# Nanobody variants against a DUF3024 domain-containing protein

The target is a DUF3024 domain-containing protein from Gammaproteobacteria.

Target sequence: MTVSKLEEMSDRIELAHQRVQKDFQDINPVVGLSRKMRDIGYDVDVIMIDCHSTKRRIILLLHDDSPNTVRYQFAFLDKDPGDQYEDISHQELSEQMLYDWMVSYFSKTNL

Starting nanobody, numbered sequentially along the chain: DVQLQASGGGSVQAGGSLRLSCVASQNISIFVELGWYRQVPGSQRERVALIAGDNAYYAGSVEGRFTISRDNAKNSIYLQMNNLKPEDSAVYYCRARLTRSYWGQGTQVTVSS

Backbone model:
Amino acid sequence: MTVSKLEEMSDRIELAHQRVQKDFQDINPVVGLSRKMRDIGYDVDVIMIDCHSTKRRIILLLHDDSPNTVRYQFAFLDKDPGDQYEDISHQELSEQMLYDWMVSYFSKTNL
Amino acid sequence: DVQLQASGGGSVQAGGSLRLSCVASQNISIFVELGWYRQVPGSQRERVALIAGDNAYYAGSVEGRFTISRDNAKNSIYLQMNNLKPEDSAVYYCRARLTRSYWGQGTQVTVSS
């Protein structure tokens, strides 16, 4: 069940990422998954979607205790993310919304 | 700091319409998310409508009845609420987010049967 929720989100991110790369030559984010928090006792997977040209990062947290909720933050590669997380339903965070987030957050250069 | 000023709330009978407005103190084009949330006392604030990029997203309970829009020239975000129901009664808050969230002060909507 927990692996299923992570696999579903990873699949949506992969599809959104492919669409972003097809639609925008200058947006090429790198997606990473970290399960290393489990090594220090936290039951959470961390997905990072990184745009190196803008130094921007989207962070998703998938907690075992809240499998139907994703915590997310729009952050930076070169700064600590802080505690500006918000919740969205796992079901609501669709491929289309992930695409929209990537395009919007990684296309703005005024920061 | 960004300031948001919400307005347009009021009392209306079921089936009626209201349009909420939210004016930002700076250019709203820099935000990733623009949205409207609502809260009844004793409950968590719930997302009603959201603009991400060029697309709008709605809670199921309001889809087809509410429309979120933006006017960048006026630094304004709108929520058109049609076919209002008593369960839509709440304080409505506008929100703009880049890395942190900025919230309006809220505007009360009361729908009587």

All structures and binding outcomes here are predictions, with no experimental measurements behind them.

## 1. Asn55Lys

Asn55Lys, in CDR2, is predicted to weaken binding. In the parent, Asn55 rests against target Asp100 and hydrogen-bonds to it. Lysine could in principle pair with that carboxylate, but the variant cannot be placed reliably on the target, so an opposite charge alone seems insufficient.

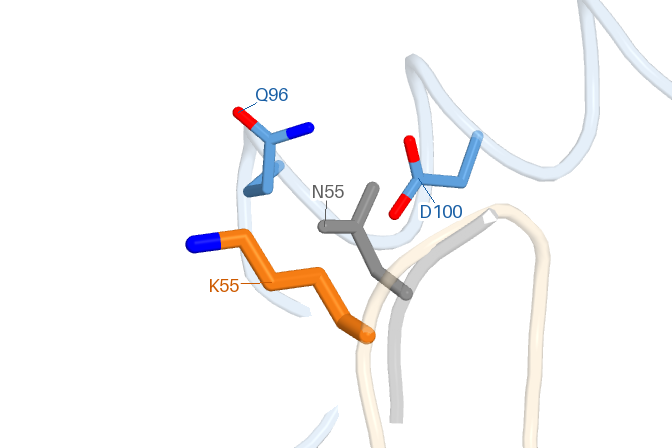
Asn55Lys near target Gln96 and Asp100, with the old side chain gray, the new one orange and target residues blue. In every panel, a dashed line is a polar contact in that particular model; the discussion ignores those that don't recur across predictions.

## 2. Thr99Glu

With Thr99Glu in CDR3, predicted binding is reduced. The parent's threonine lies against target Phe76, whereas the variant's binding geometry is uncertain. A carboxylate is costly to remove from water and probably suits this aromatic neighbor poorly.

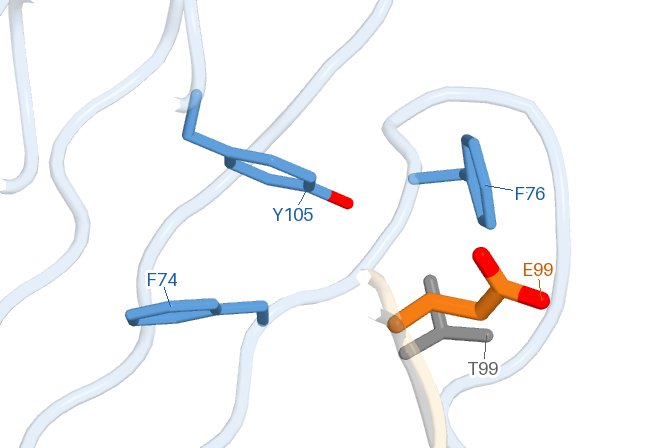
Thr99Glu beside target Phe74, Phe76 and Tyr105.

## 3. Arg97Ser

The CDR3 variant Arg97Ser is inferior by the score. Arg97 lies along target Phe74 and Glu86, forms a salt bridge with Glu86 and hydrogen-bonds to the Gln84 backbone. Serine is probably too short to cover this surface, and no dependable complex emerges.

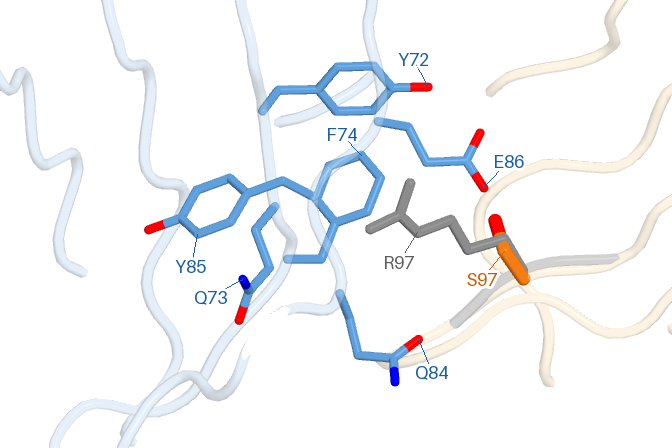
Arg97Ser laid onto the parent's pose, near target Tyr72, Phe74, Gln84 and Glu86.

## 4. Ala52Gly

Predicted binding is reduced by Ala52Gly in CDR2. Ala52 only grazes target Asp100 and Trp101, yet without its methyl group the nanobody's placement becomes uncertain. Either that small contact matters or glycine makes the loop too flexible.

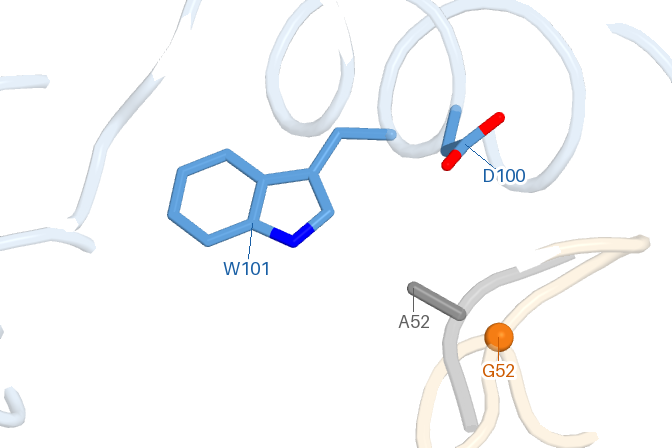
Ala52Gly superimposed on the parent's pose, beside target Asp100 and Trp101.

## 5. Thr99Trp/Ser101Gln

Together, the CDR3 mutations Thr99Trp/Ser101Gln are predicted to weaken binding. In the parent, Thr99 contacts target Phe76 and Ser101 hydrogen-bonds to target Glu86. The variant has no well-defined binding mode. Both replacements are larger and may fit poorly, but their effects cannot be separated.

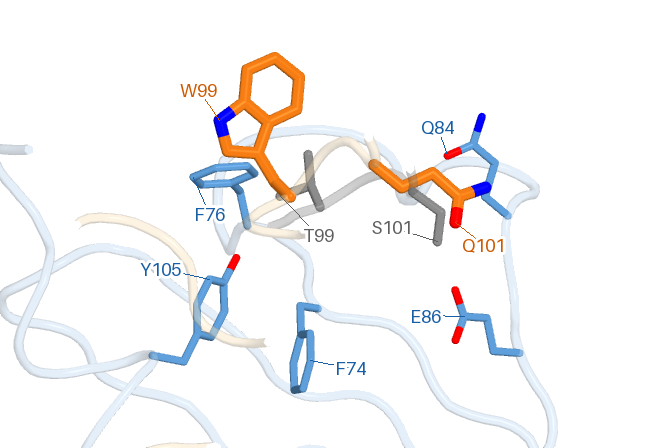
Thr99Trp/Ser101Gln with target Phe74, Phe76, Gln84, Glu86 and Tyr105.

## 6. Leu98Pro

Leu98Pro, in CDR3, is inferior by the score, and the starting design remains the parent. Leu98 leans on the ring of target Tyr105. Proline has less reach and restricts the backbone, either of which could explain why the variant lacks a reliable orientation.

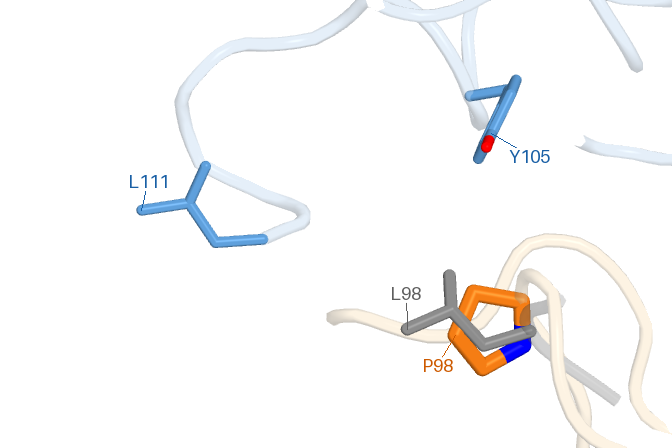
Leu98Pro near target Tyr105 and Leu111.

## 7. Ile30Ser/Thr99His

Predicted binding is improved by Ile30Ser/Thr99His, which becomes the parent. In CDR1, residue 30 only brushes target Asn110 before and after. In CDR3, His99 keeps threonine's contact with target Phe76, adds contact with Tyr105, and hydrogen-bonds to both Tyr105 and the Phe74 backbone. Binder Leu50 also comes against target Met97.

A ring with polar nitrogens suits an aromatic patch that offers hydrogen-bond partners. The contacts therefore point toward histidine, although neither mutation is tested alone.

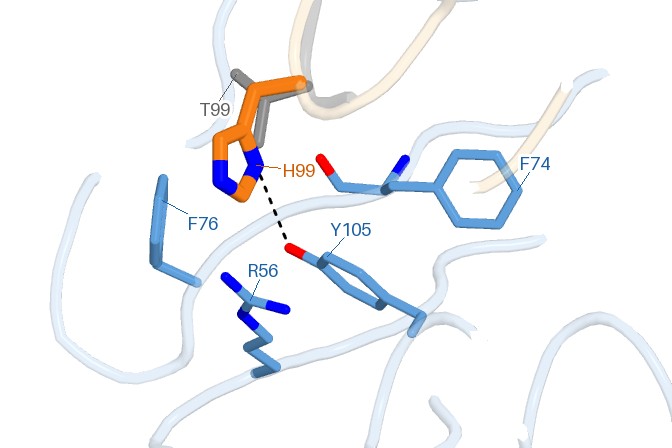
Thr99His among target Arg56, Phe74, Phe76 and Tyr105.

## 8. Ser30Phe

Ser30Phe is inferior to the new parent by the score, so serine stays. Both side chains make only marginal contact with target Asn110. The ring gains no partner, and the contacts do not explain the decline.

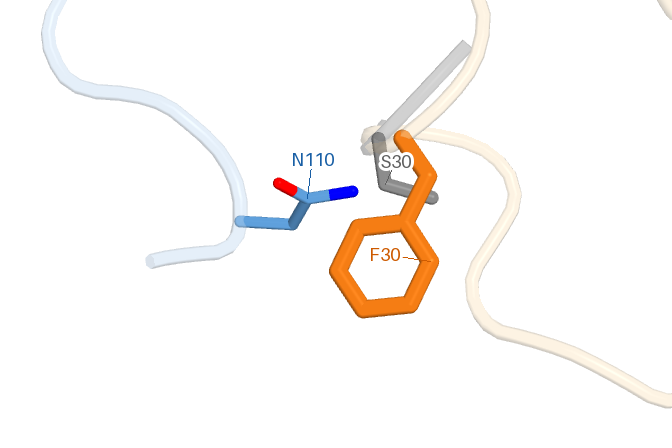
Ser30Phe beside target Asn110.

## 9. Ala52Val

Ala52Val is predicted to strengthen binding greatly and is carried forward. Where alanine scarcely reaches target Asp100 and Trp101, valine sits against both. Its two extra methyl groups appear to fill a gap beside the indole ring, consistent with the predicted progression from glycine through alanine to valine.

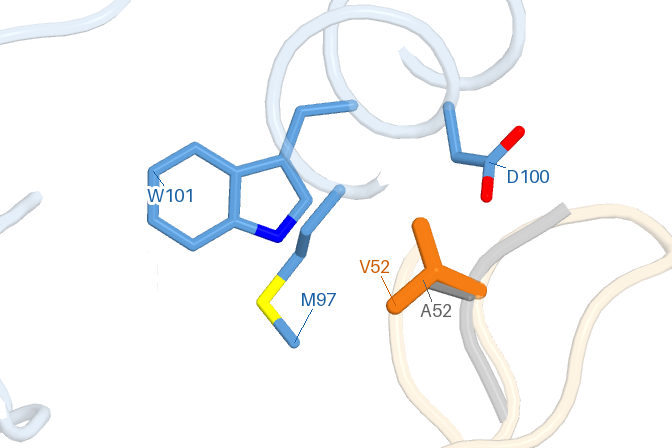
Ala52Val with target Met97, Asp100 and Trp101.

## 10. Val52Lys

With Val52Lys, predicted binding is sharply reduced. The nanobody adopts a different pose, in which residue 52 leaves target Asp100 and Trp101 and forms a salt bridge with Glu86. The valine site probably cannot accommodate a long, charged side chain, and the new ion pair does not compensate.

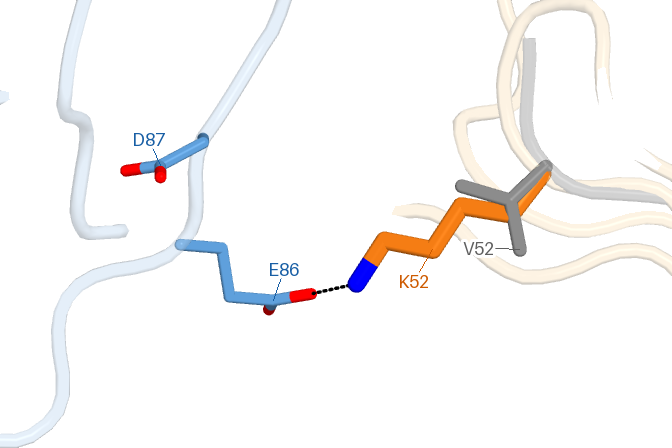
Val52Lys near target Glu86 and Asp87, with the parent laid onto the new pose.

## 11. Phe31Trp

The CDR1 mutation Phe31Trp is predicted to weaken binding. Either ring merely skims target Ser104 and Asn110, so the added bulk brings no new interaction. The contacts leave the loss unexplained.

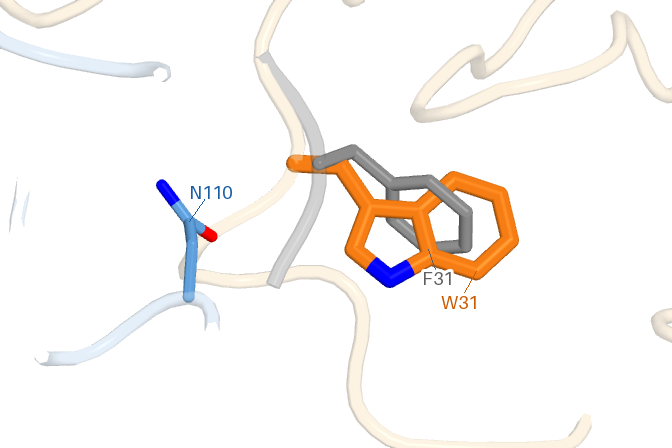
Phe31Trp next to target Asn110.

## 12. Val32Tyr/Arg95Asn

Val32Tyr/Arg95Asn is far inferior by the score. In the parent, CDR1 Val32 nestles among target Phe74, Ser104 and Tyr105, while CDR3 Arg95 forms a salt bridge with target Glu86. The variant yields no trustworthy arrangement. Tyrosine may crowd its site and neutral asparagine cannot form the ion pair, so either could contribute.

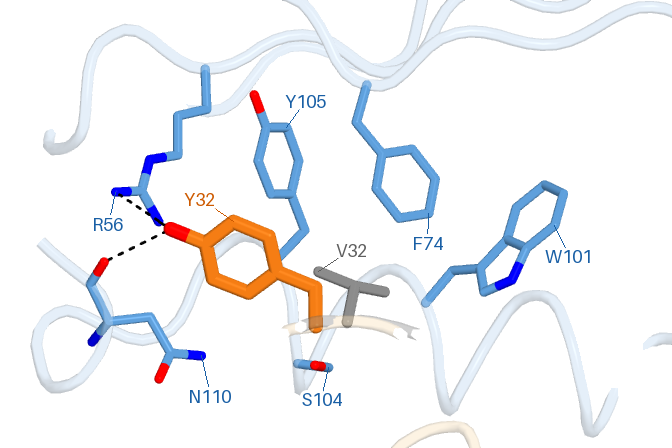
Val32Tyr amid target Phe74, Trp101, Ser104 and Tyr105.

## 13. Arg97Leu

Arg97Leu is superior by the score and becomes the parent. Leucine gives up the salt bridge to target Glu86 and the hydrogen bond to the Gln84 backbone, but still lies against Phe74 and Glu86 and now reaches Tyr72. Elsewhere, binder Val32 trades target Ser104 for Trp101, while binder Glu33 and Arg100 lose their packing against target Phe74 and Gln84, respectively.

Taken with the decline for serine, this suggests that position 97 needs nonpolar bulk against the aromatic rings more than it needs charge.

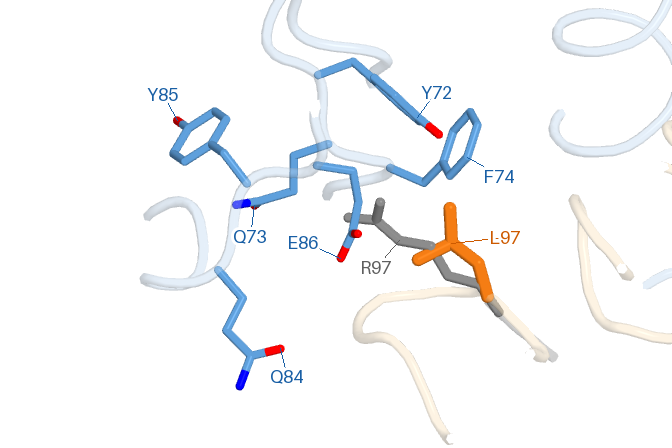
Arg97Leu alongside target Tyr72, Phe74, Gln84 and Glu86.

## 14. Glu33Ile/Tyr57Met

Predicted binding is greatly reduced by Glu33Ile/Tyr57Met. In the parent, CDR1 Glu33 touches target Tyr72 and hydrogen-bonds to it and to Trp101. CDR2 Tyr57 rests on target Met97 and hydrogen-bonds to Asp100 and the backbone of Gln96 and Met97.

The nonpolar replacements cannot reproduce those bonds, a plausible reason why the complex becomes poorly defined. Each mutation's share is unknown.

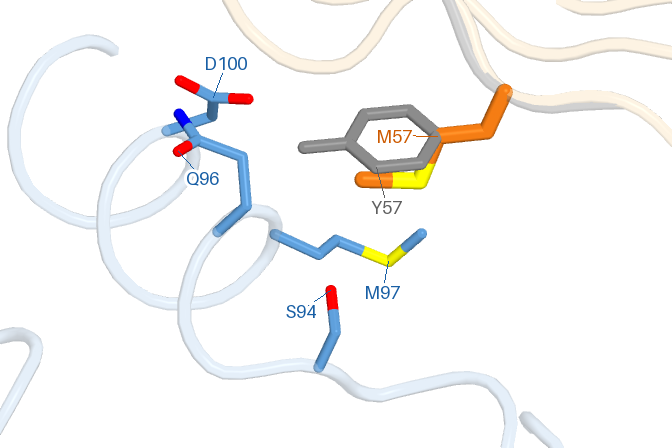
Tyr57Met overlaid on the parent's pose, with target Ser94, Gln96, Met97 and Asp100.

## 15. Asn55Arg

Asn55Arg leaves predicted binding essentially unchanged, and the parent keeps asparagine. Arginine replaces the hydrogen bond to target Asp100 with a salt bridge and adds contact with Gln96, but also approaches the positive charge of target Arg19. Attraction and repulsion may roughly cancel. Since lysine fares worse in an earlier parent, side-chain shape may matter as well as charge.

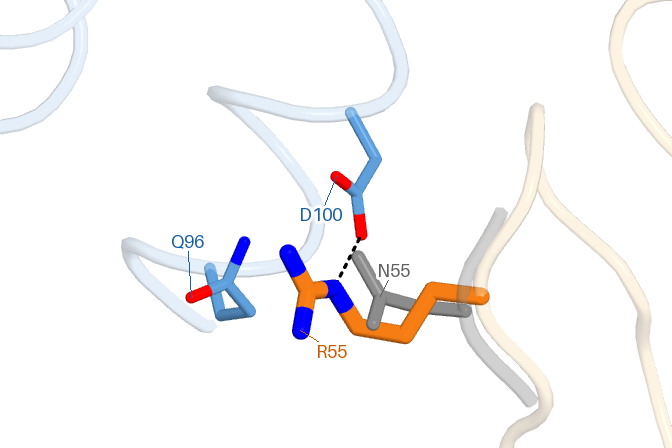
Asn55Arg beside target Gln96 and Asp100.

## 16. Val52Ala/Leu98Ile

Val52Ala/Leu98Ile is predicted to weaken binding. Alanine returns to a glancing contact with target Asp100 and Trp101, while isoleucine preserves leucine's contact with target Tyr105. Binder Leu50 loses target Met97, and binder Ser29 gains a backbone hydrogen bond to target Lys108. Given variant 9, losing valine is the likely cause; isoleucine's own effect is unresolved.

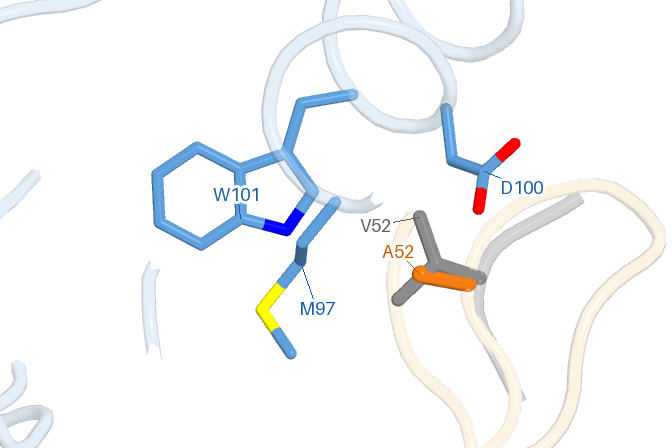
Val52Ala near target Met97, Asp100 and Trp101.

## 17. Val32Tyr

Val32Tyr alone is far inferior by the score. Tyrosine retains contact with target Phe74 and Tyr105 and adds a hydrogen bond to Arg56, but loses Trp101. Binder Leu98 also loses its contact with target Tyr105. The ring seems too large for the space valine occupies. This could account for variant 12, leaving the effect of Arg95Asn unknown.

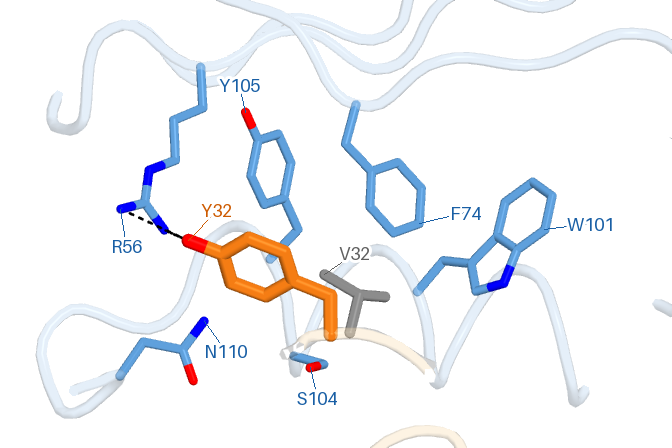
Val32Tyr among target Arg56, Phe74, Trp101 and Tyr105.

## The best design

The best design carries Ile30Ser/Ala52Val/Arg97Leu/Thr99His. It is far superior to the start by the score, and its interface is predicted with confidence.

Final sequence: DVQLQASGGGSVQAGGSLRLSCVASQNISSFVELGWYRQVPGSQRERVALIVGDNAYYAGSVEGRFTISRDNAKNSIYLQMNNLKPEDSAVYYCRALLHRSYWGQGTQVTVSS

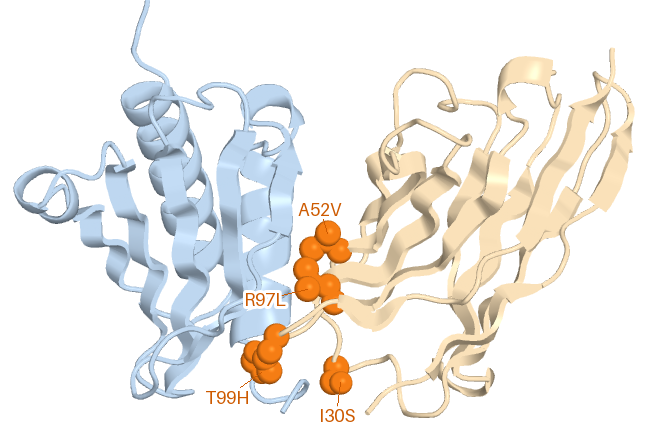
The whole final complex, with the target pale blue, the binder pale orange and the side chains that differ from the start as orange spheres.

## What this target wants from a binder

The predictions favor closely fitting side chains against the target's aromatic surface of Tyr72, Phe74, Phe76, Trp101 and Tyr105. The clearest preferences are for compact, branched valine at binder positions 32 and 52 and a larger aliphatic residue, leucine, at 97. Binder Leu98 covers target Tyr105. At 99, histidine combines ring contacts with a hydrogen bond to the target Phe74 backbone, though its benefit is seen only together with Ser30.

Polar residues complete the modelled interface. Binder Glu33 accepts hydrogen bonds from target Tyr72 and Trp101, binder Asn55 and Tyr57 donate them to target Asp100, and binder Arg95 and Ser101 engage target Glu86. Of these, only position 55 is tested alone, and it tolerates arginine without gain. Two untested binder residues also make contact: Leu50 meets target Met97, and framework Arg47 lies against target Ile88 and pairs with Glu92.

The predictions disfavor shrinking positions 52 or 97, lysine at 52 or 55, tyrosine at 32, proline at 98, glutamate at 99, and making 33 and 57 nonpolar together. Extra aromatic bulk at the peripheral positions 30 and 31 also fares poorly. Overall, they reward a good nonpolar fit more than a new salt bridge or hydrogen bond gained at its expense.